User: The target is an IrrE N-terminal-like domain-containing protein from Anaerotruncus colihominis, and the binder is a nanobody, each numbered sequentially.

Target: MNKALSLYRELHEAGVSCFSWTLGSEKAATIELKGAYALFVDFDNITSAAEEAAVIAHEYGHIATGTTHRVCSPYDLVERHEHRANKWAIEKLLPRDELYALYADGLTQPWEIAEHAALPEDFVRRAMAYYHDQDAARL

Starting nanobody: QVQLVESGGGLVQPGGSLRLSCAASRSISSFYEVGWYRQAPGKERESVASHYSKFDIDYADSVKGRFTISRDNAKNTVYLQMNSLKPEDTAVYYCTTFSLSTFEYSWGQGTQVTVSS

Here is the predicted structure of the unmutated complex.
């Protein structure tokens, strides 16, 4: 079963409606509609199964963290909302313990981890940076 | 509701080939998944091949390298090319589609494949 389908199932069980939709240059969007969430996906703008999983996890992160409202605030608020969604997606798709187990197995380069985990390389780089920053703060 | 009609089943000797077809009553490009399941006598229905989204094709381990799923969106048709058939492949084969918006599968009536010497 692909990772994206597992996420769609979780969203469906949580009452989130999912639709295929044309979004121009965007890959996906989540809105609140009458007290429920809807997820819109533009499959023409998604180029791989790895990318699909990352995109859906990011949108799920907006739902999970309550950051789905439109940009109606200063730029730095929008960036904080995107950061929260990205953090959630990273922990969902590449948990800390799994990443560090891959390091212990000798997979230390982003492209090696991306191939192994079936995730986009740029997603893996963001995850590695995220956990590195957490480690620095702990010390 | 989509209607799915399978064809191409039949009796074949071990090592033979069959190509199953599934005609859909509406566009198959709108479904997240199209696929084939099978059910042998006395066994549970099992996934054989699935074509997820635009990217992923997944096969049961027992058919990898022998079976190939494909689709022709212009004809609204899904195919299963079955090569190197074995007696263990004897089953009723069902075409399926899955919709994200309803989160429901649709099924055909099935076509019998019998592999016997």
């Amino acid at each position: 079963m692909n990772k994206a389908l597992s996420l769609y199932r979780e969203l469906h069980e949580a009452g989130v409606s999912c639709f295929s939709w044309t979004l121009g240059s965007e890959k996906a969007a989540t809105i609140e509609l009458k007290g429920a969430y809807a997820l819109f996906v533009d499959f023409d703008n998604i180029t791989s199964a790895a990318e699909e999983a990352a995109v859906i996890a990011h949108e799920y992160g907006h739902i999970a963290t309550g950051t789905t409202h439109r940009v109606c605030s200063p730029y730095d608020l929008v960036e904080r909302h995107e950061h929260r969604a990205n953090k959630w997606a990273i922990e969902k798709l590449l948990p800390r313990d799994e990443l560090y187990a891959l390091y212990a197995d000798g997979l230390t380069q982003p492209w090696e981890i991306a191939e192994h985990a079936a995730l986009p390389e740029d997603f893996v780089r963001r995850a590695m940076a995220y956990y590195h920053d957490q480690d620095a703060a702990r010390l | 509701q989509v209607q799915l009609v399978e064809s191409g089943g039949g009796l074949v000797q071990p090592g033979g080939s069959l190509r199953l077809s599934c005609a859909a009553s509406r566009s198959i490009s709108s479904f997240y998944e199209v696929g084939w399941y099978r059910q042998a006598p006395g066994k549970e229905r099992e996934s054989v091949a699935s074509h997820y989204s635009k990217f992923d094709i997944d096969y049961a381990d027992s058919v990898k390298g022998r079976f190939t799923i494909s689709r022709d969106n212009a004809k609204n048709t899904v195919y299963l090319q079955m090569n190197s058939l074995k007696p263990e492949d004897t089953a009723v084969y069902y075409c399926t589609t899955f919709s994200l918006s309803t989160f429901e599968y649709s099924w055909g009536q099935g076509t019998q494949v019998t592999v016997s010497s």

Reply: All structures and binding effects here are computed rather than measured.

User: The first step is Phe103Leu, in the nanobody's CDR3. What happens?

Reply: Phe103 rests against Tyr8, Arg9 and His12 on a target helix. With leucine, the modelled interface deteriorates, and no reliable pose emerges. A flat ring probably covers these aromatic and long side chains better than a smaller, branched group.

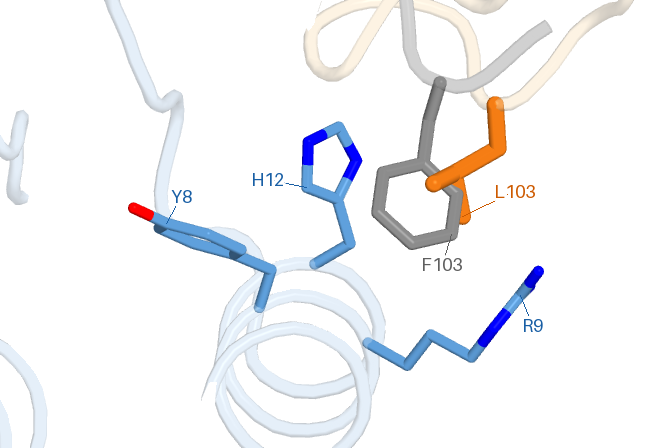
Phe103Leu beside target Tyr8, Arg9 and His12, with the old side chain gray, the new one orange and target residues blue. These views use one predicted model apiece and draw its polar contacts as dashes; the text goes by what most predictions agree on, which may be fewer bonds.

User: What about Phe55Ser/Phe98Tyr?

Reply: Phe55, in CDR2, lies across target Ile46, Thr47, Ser48 and Ala49, while Phe98, in CDR3, grazes target Leu5. The pair is predicted to be very harmful, leaving the pose uncertain. Serine gives up a broad nonpolar surface, but the added hydroxyl at 98 could also be responsible.

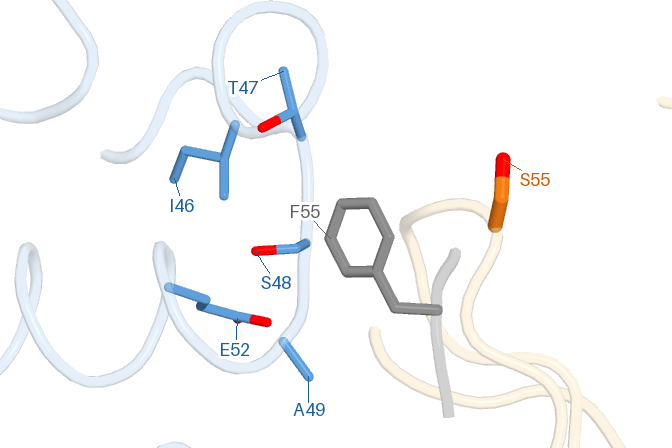
Phe55Ser with target Ile46 through Ala49 and Glu52.

User: And Phe55Asn/Phe103Asp?

Reply: These rings cover the target's Ile46–Ala49 stretch and its Tyr8, Arg9 and His12, respectively. The modelled interface deteriorates sharply, with no dependable placement. Small polar groups probably cannot replace that packing, though the two effects are inseparable.

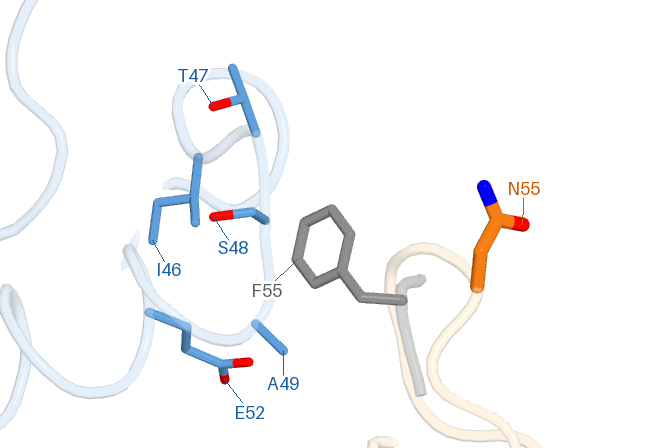
Phe55Asn, laid onto the earlier pose, with target Ile46 through Ala49 and Glu52.

User: How does Tyr32Trp/Ser101Glu fare?

Reply: Tyr32, in CDR1, contacts target Leu5, Tyr8, Phe43 and Glu52, hydrogen bonding to the last. Ser101, in CDR3, touches target Phe19. The edits are predicted to be harmless but bring no gain, so the start remains the running best. Trp32 keeps the hydrogen bond and most of the packing, and reaches target Asn2. Glu101 still meets Phe19 and forms a backbone-to-backbone hydrogen bond with target Cys18. Tryptophan plausibly substitutes because it also combines a ring with a donor.

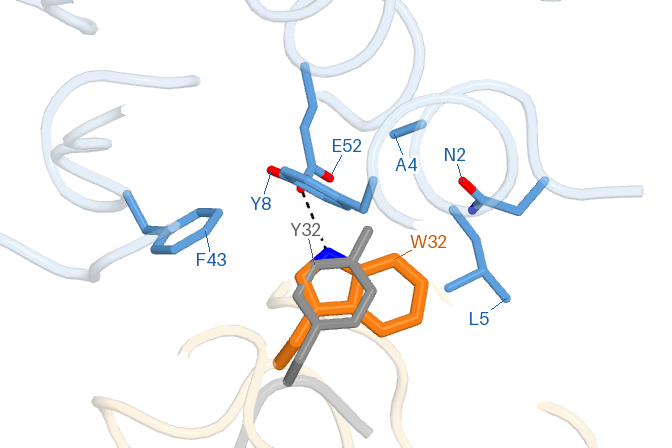
Tyr32Trp among target Asn2, Leu5, Tyr8, Phe43 and Glu52.

User: What does Ser53Glu/Phe103Thr do?

Reply: Ser53, in CDR2, only brushes target Phe43 and Glu52, and Phe103 covers the helix around target Arg9. The prediction is harmful, without a settled pose. Losing the ring could explain it, as could placing a negative charge near Glu52.

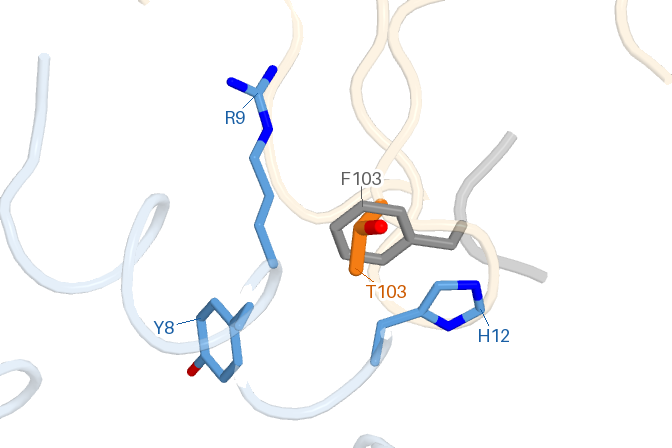
Phe103Thr beside target Tyr8, Arg9 and His12.

User: Next is Tyr32Asp/Lys54Tyr/Asp58Tyr.

Reply: Tyr32 hydrogen bonds to target Glu52 amid nonpolar contacts. In CDR2, Lys54 forms a salt bridge with target Asp44 and a hydrogen bond to the target's Phe43 backbone, while Asp58 has no lasting contact. The modelled interface deteriorates greatly and cannot be placed reliably. Asp32 may repel Glu52, and Tyr54 cannot form the salt bridge, but neither edit is isolated.

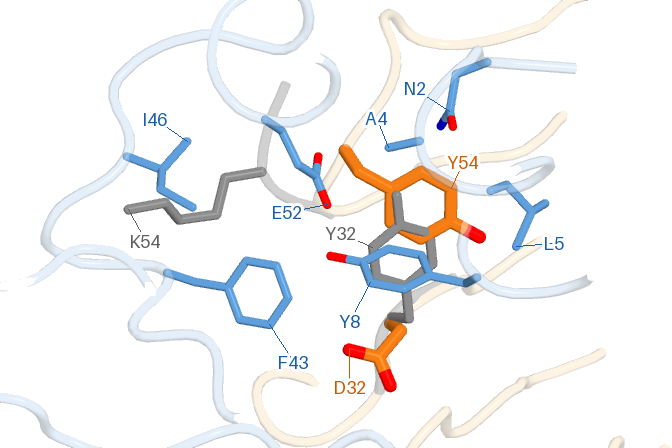
Tyr32Asp/Lys54Tyr, laid onto the earlier pose, near target Leu5, Tyr8, Phe43, Ile46 and Glu52.

User: And Ser53Lys?

Reply: Ser53 makes only glancing contact with target Phe43 and Glu52. The modelled interface improves, and this becomes the running best. Lys53 lies against Phe43, and the nanobody's Tyr52 gains contact with target Asn2. Lysine's long chain probably supplies packing that serine cannot, and its charge may suit the nearby acids, although no salt bridge appears.

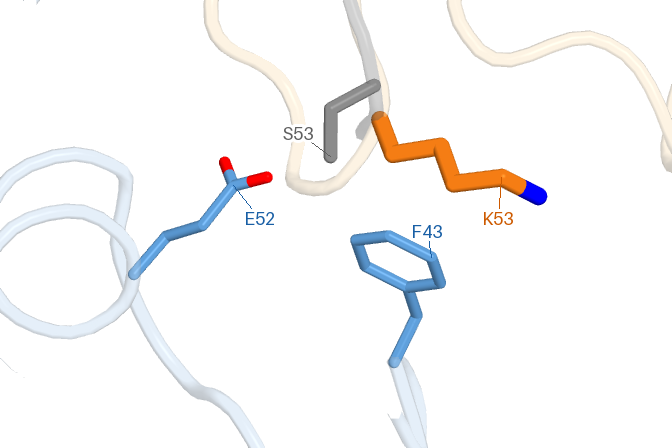
Ser53Lys near target Phe43 and Glu52.

User: What follows from Lys53Trp?

Reply: Lys53 leans on target Phe43. Replacing it is predicted to be harmful, so lysine stays. Tryptophan also contacts Phe43, so the contacts don't explain the loss. Flexibility or charge may matter more than bulk here.

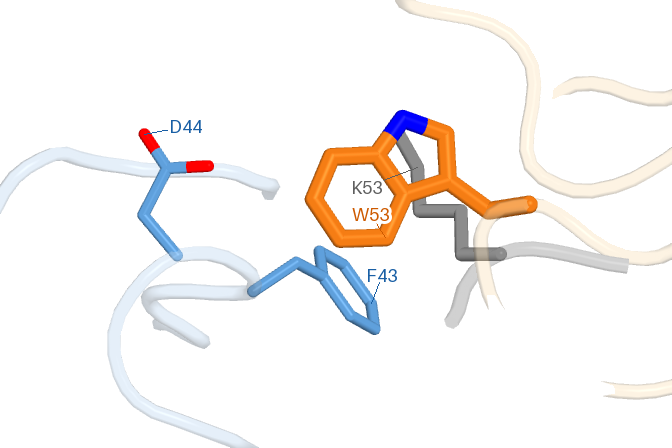
Lys53Trp near target Phe43 and Asp44.

User: How about Tyr32His/Ser101Leu/Phe103Leu?

Reply: Tyr32 now hydrogen bonds to target Asn2 as well as Glu52. Ser101 meets target Phe19, and Phe103 meets target Tyr8, Arg9 and His12. The modelled interface deteriorates badly, leaving no trustworthy pose. Phe103Leu is already unfavorable alone, and the shorter histidine may miss Tyr32's partners.

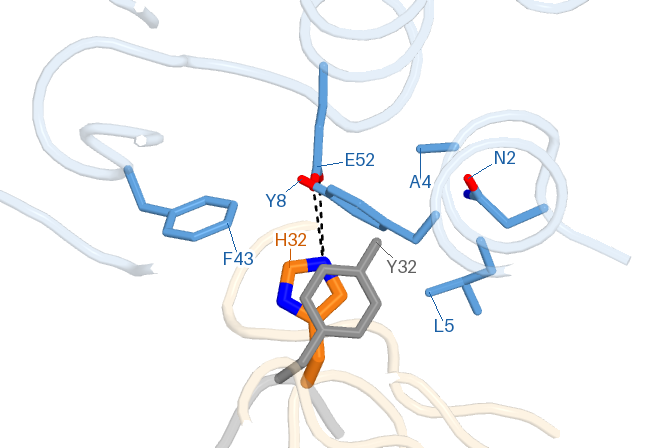
Tyr32His among target Asn2, Leu5, Tyr8, Phe43 and Glu52.

User: And Asp58His/Phe98Tyr/Leu100Phe?

Reply: Asp58 skims target Met1, Phe98 sits against target Leu5, and Leu100, in CDR3, nestles against target Tyr8 and Phe43. This combination is predicted to be very harmful, and the pose is unresolved. Larger side chains at 98 and 100 might crowd the nonpolar patch, though no single edit can be blamed.

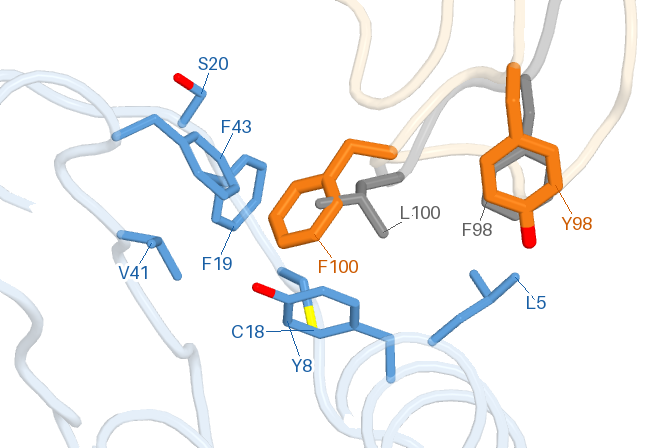
Leu100Phe/Phe98Tyr near target Leu5, Tyr8, Cys18, Phe19 and Phe43.

User: What does Phe103Leu do alone, with Lys53 present?

Reply: Phe103 still covers target Tyr8, Arg9 and His12. Here the modelled interface deteriorates severely, again without a reliable pose. Lys53 apparently cannot compensate for the missing ring.

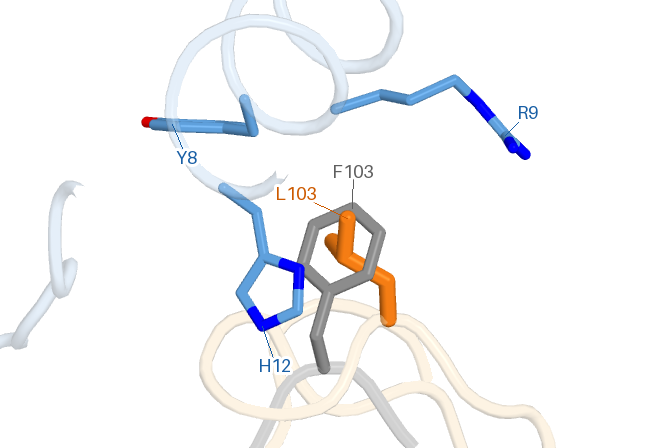
Phe103Leu beside target Tyr8, Arg9 and His12.

User: What about Phe55Tyr/Asp56Ser?

Reply: In the running best, Phe55 no longer holds a steady contact, while its neighbor Asp56 touches target Ala49. The pair is predicted to be helpful and is carried forward. Tyr55 spans target Ile46 through Ala49 and also contacts and hydrogen bonds to Glu52, whereas Ser56 only grazes Ala49. The hydroxyl may anchor the ring, though removing a negative charge could contribute too.

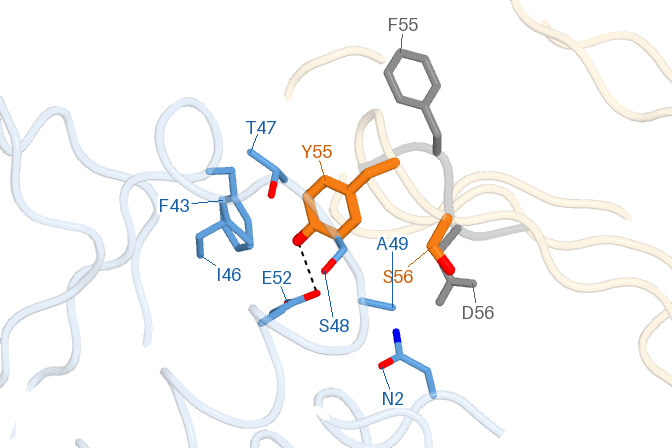
Phe55Tyr/Asp56Ser with target Ile46 through Ala49 and Glu52.

User: And Tyr52Phe/Asp58Glu?

Reply: Tyr52, in CDR2, rests on target Asn2, and Asp58 lightly touches target Met1 and Asn2. The modelled interface is about unchanged, so neither edit is kept. Phe52 retains its contact, suggesting the hydroxyl is dispensable. Glu58 hydrogen bonds to the Asn2 backbone, without net benefit in this pair.

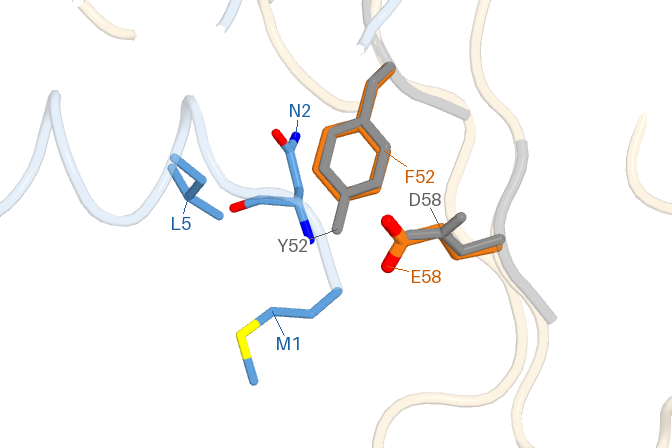
Tyr52Phe/Asp58Glu near target Met1, Asn2 and Leu5.

User: What does Ser101Pro change?

Reply: Ser101 adjoins Phe19 on a target strand. The edit is predicted to be harmless, and the running best stands. Proline keeps that contact, which suggests serine's hydroxyl contributes little.

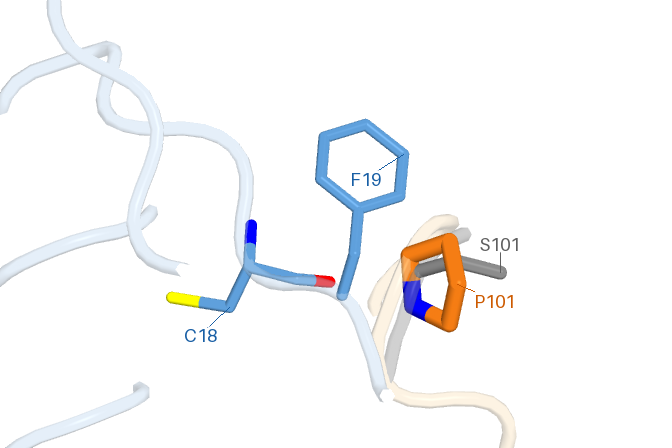
Ser101Pro beside target Cys18 and Phe19.

User: How does Ser56Asn/Asp58Glu/Glu104Arg fare?

Reply: Ser56 brushes target Ala49, Asp58 brushes target Met1 and Asn2, and Glu104, in CDR3, has no steady partner. The modelled interface improves, giving a new running best. Asn56 settles against Ala49. Glu58 contacts Met1 and hydrogen bonds to the backbones of Met1 and Asn2, probably thanks to its longer reach. Arg104 also lacks a steady partner. Credit cannot be assigned, especially as Asp58Glu earlier accompanies no gain.

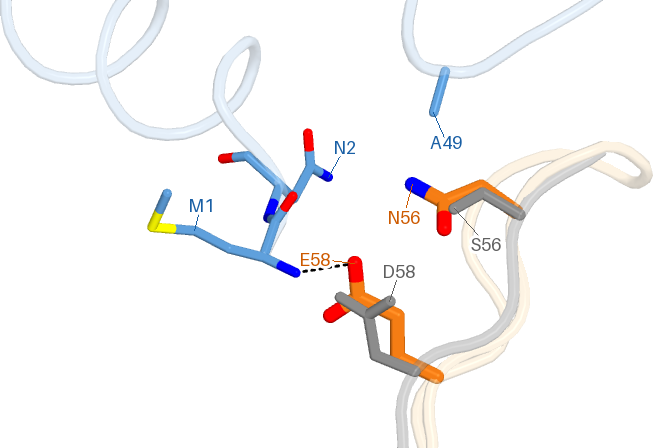
Asp58Glu/Ser56Asn near target Met1, Asn2 and Ala49.

User: And Leu100Ile/Ser101Met/Phe103Trp?

Reply: Leu100 contacts target Tyr8, Cys18 and Phe43, Ser101 contacts target Phe19, and Phe103 contacts target Tyr8, Arg9 and His12. The predicted effect is about neutral, so the edits are not kept. Ile100 loses Cys18, Met101 and Trp103 keep the same partners, and the nanobody's Glu58 gains packing against target Asn2. Preserving an aliphatic group at 100 and an aromatic one at 103 probably explains the tolerance.

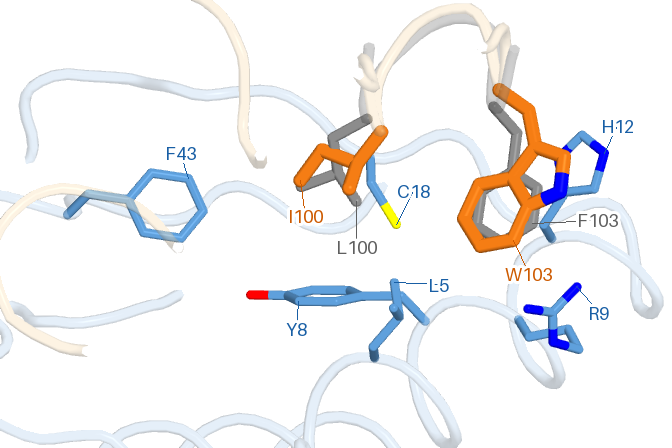
Phe103Trp/Leu100Ile near target Tyr8, Arg9, His12, Cys18 and Phe43.

User: Which design is best overall, and what does this target want?

Reply: The best carries Ser53Lys/Phe55Tyr/Asp56Asn/Asp58Glu/Glu104Arg. It is predicted to be far better than the start, with moderate confidence in its interface.

Final nanobody: QVQLVESGGGLVQPGGSLRLSCAASRSISSFYEVGWYRQAPGKERESVASHYKKYNIEYADSVKGRFTISRDNAKNTVYLQMNSLKPEDTAVYYCTTFSLSTFRYSWGQGTQVTVSS

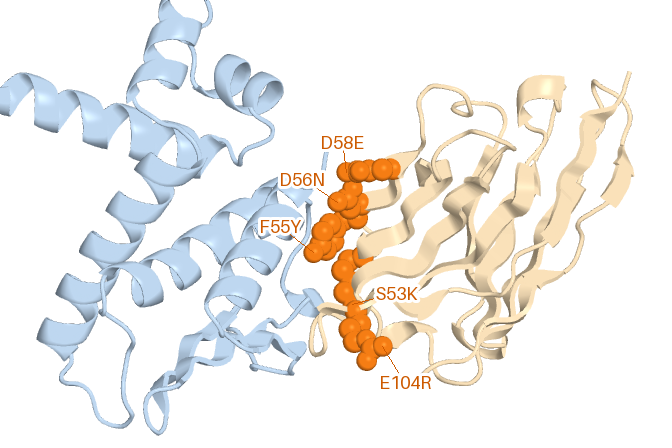
The final complex, with the target pale blue, the nanobody pale orange and side chains differing from the start as orange spheres.

The predictions favor an aromatic ring at nanobody position 103 against target Tyr8, Arg9 and His12, and rings bearing hydrogen-bond donors at 32 and 55, both reaching target Glu52. Around target Leu5, Tyr8 and Phe43, they favor phenylalanine at 98, leucine or isoleucine at 100, and lysine at 53. Asn56 beside target Ala49 and Glu58 at the target's N-terminus belong to a favorable combination, while position 101 accepts varied side chains.

The clearest edits to avoid are leucine at 103 and tryptophan at 53. Small polar residues at 32, 55 or 103, tyrosine at 54 or 98, and phenylalanine at 100 also look unfavorable, though that evidence comes only from combined edits.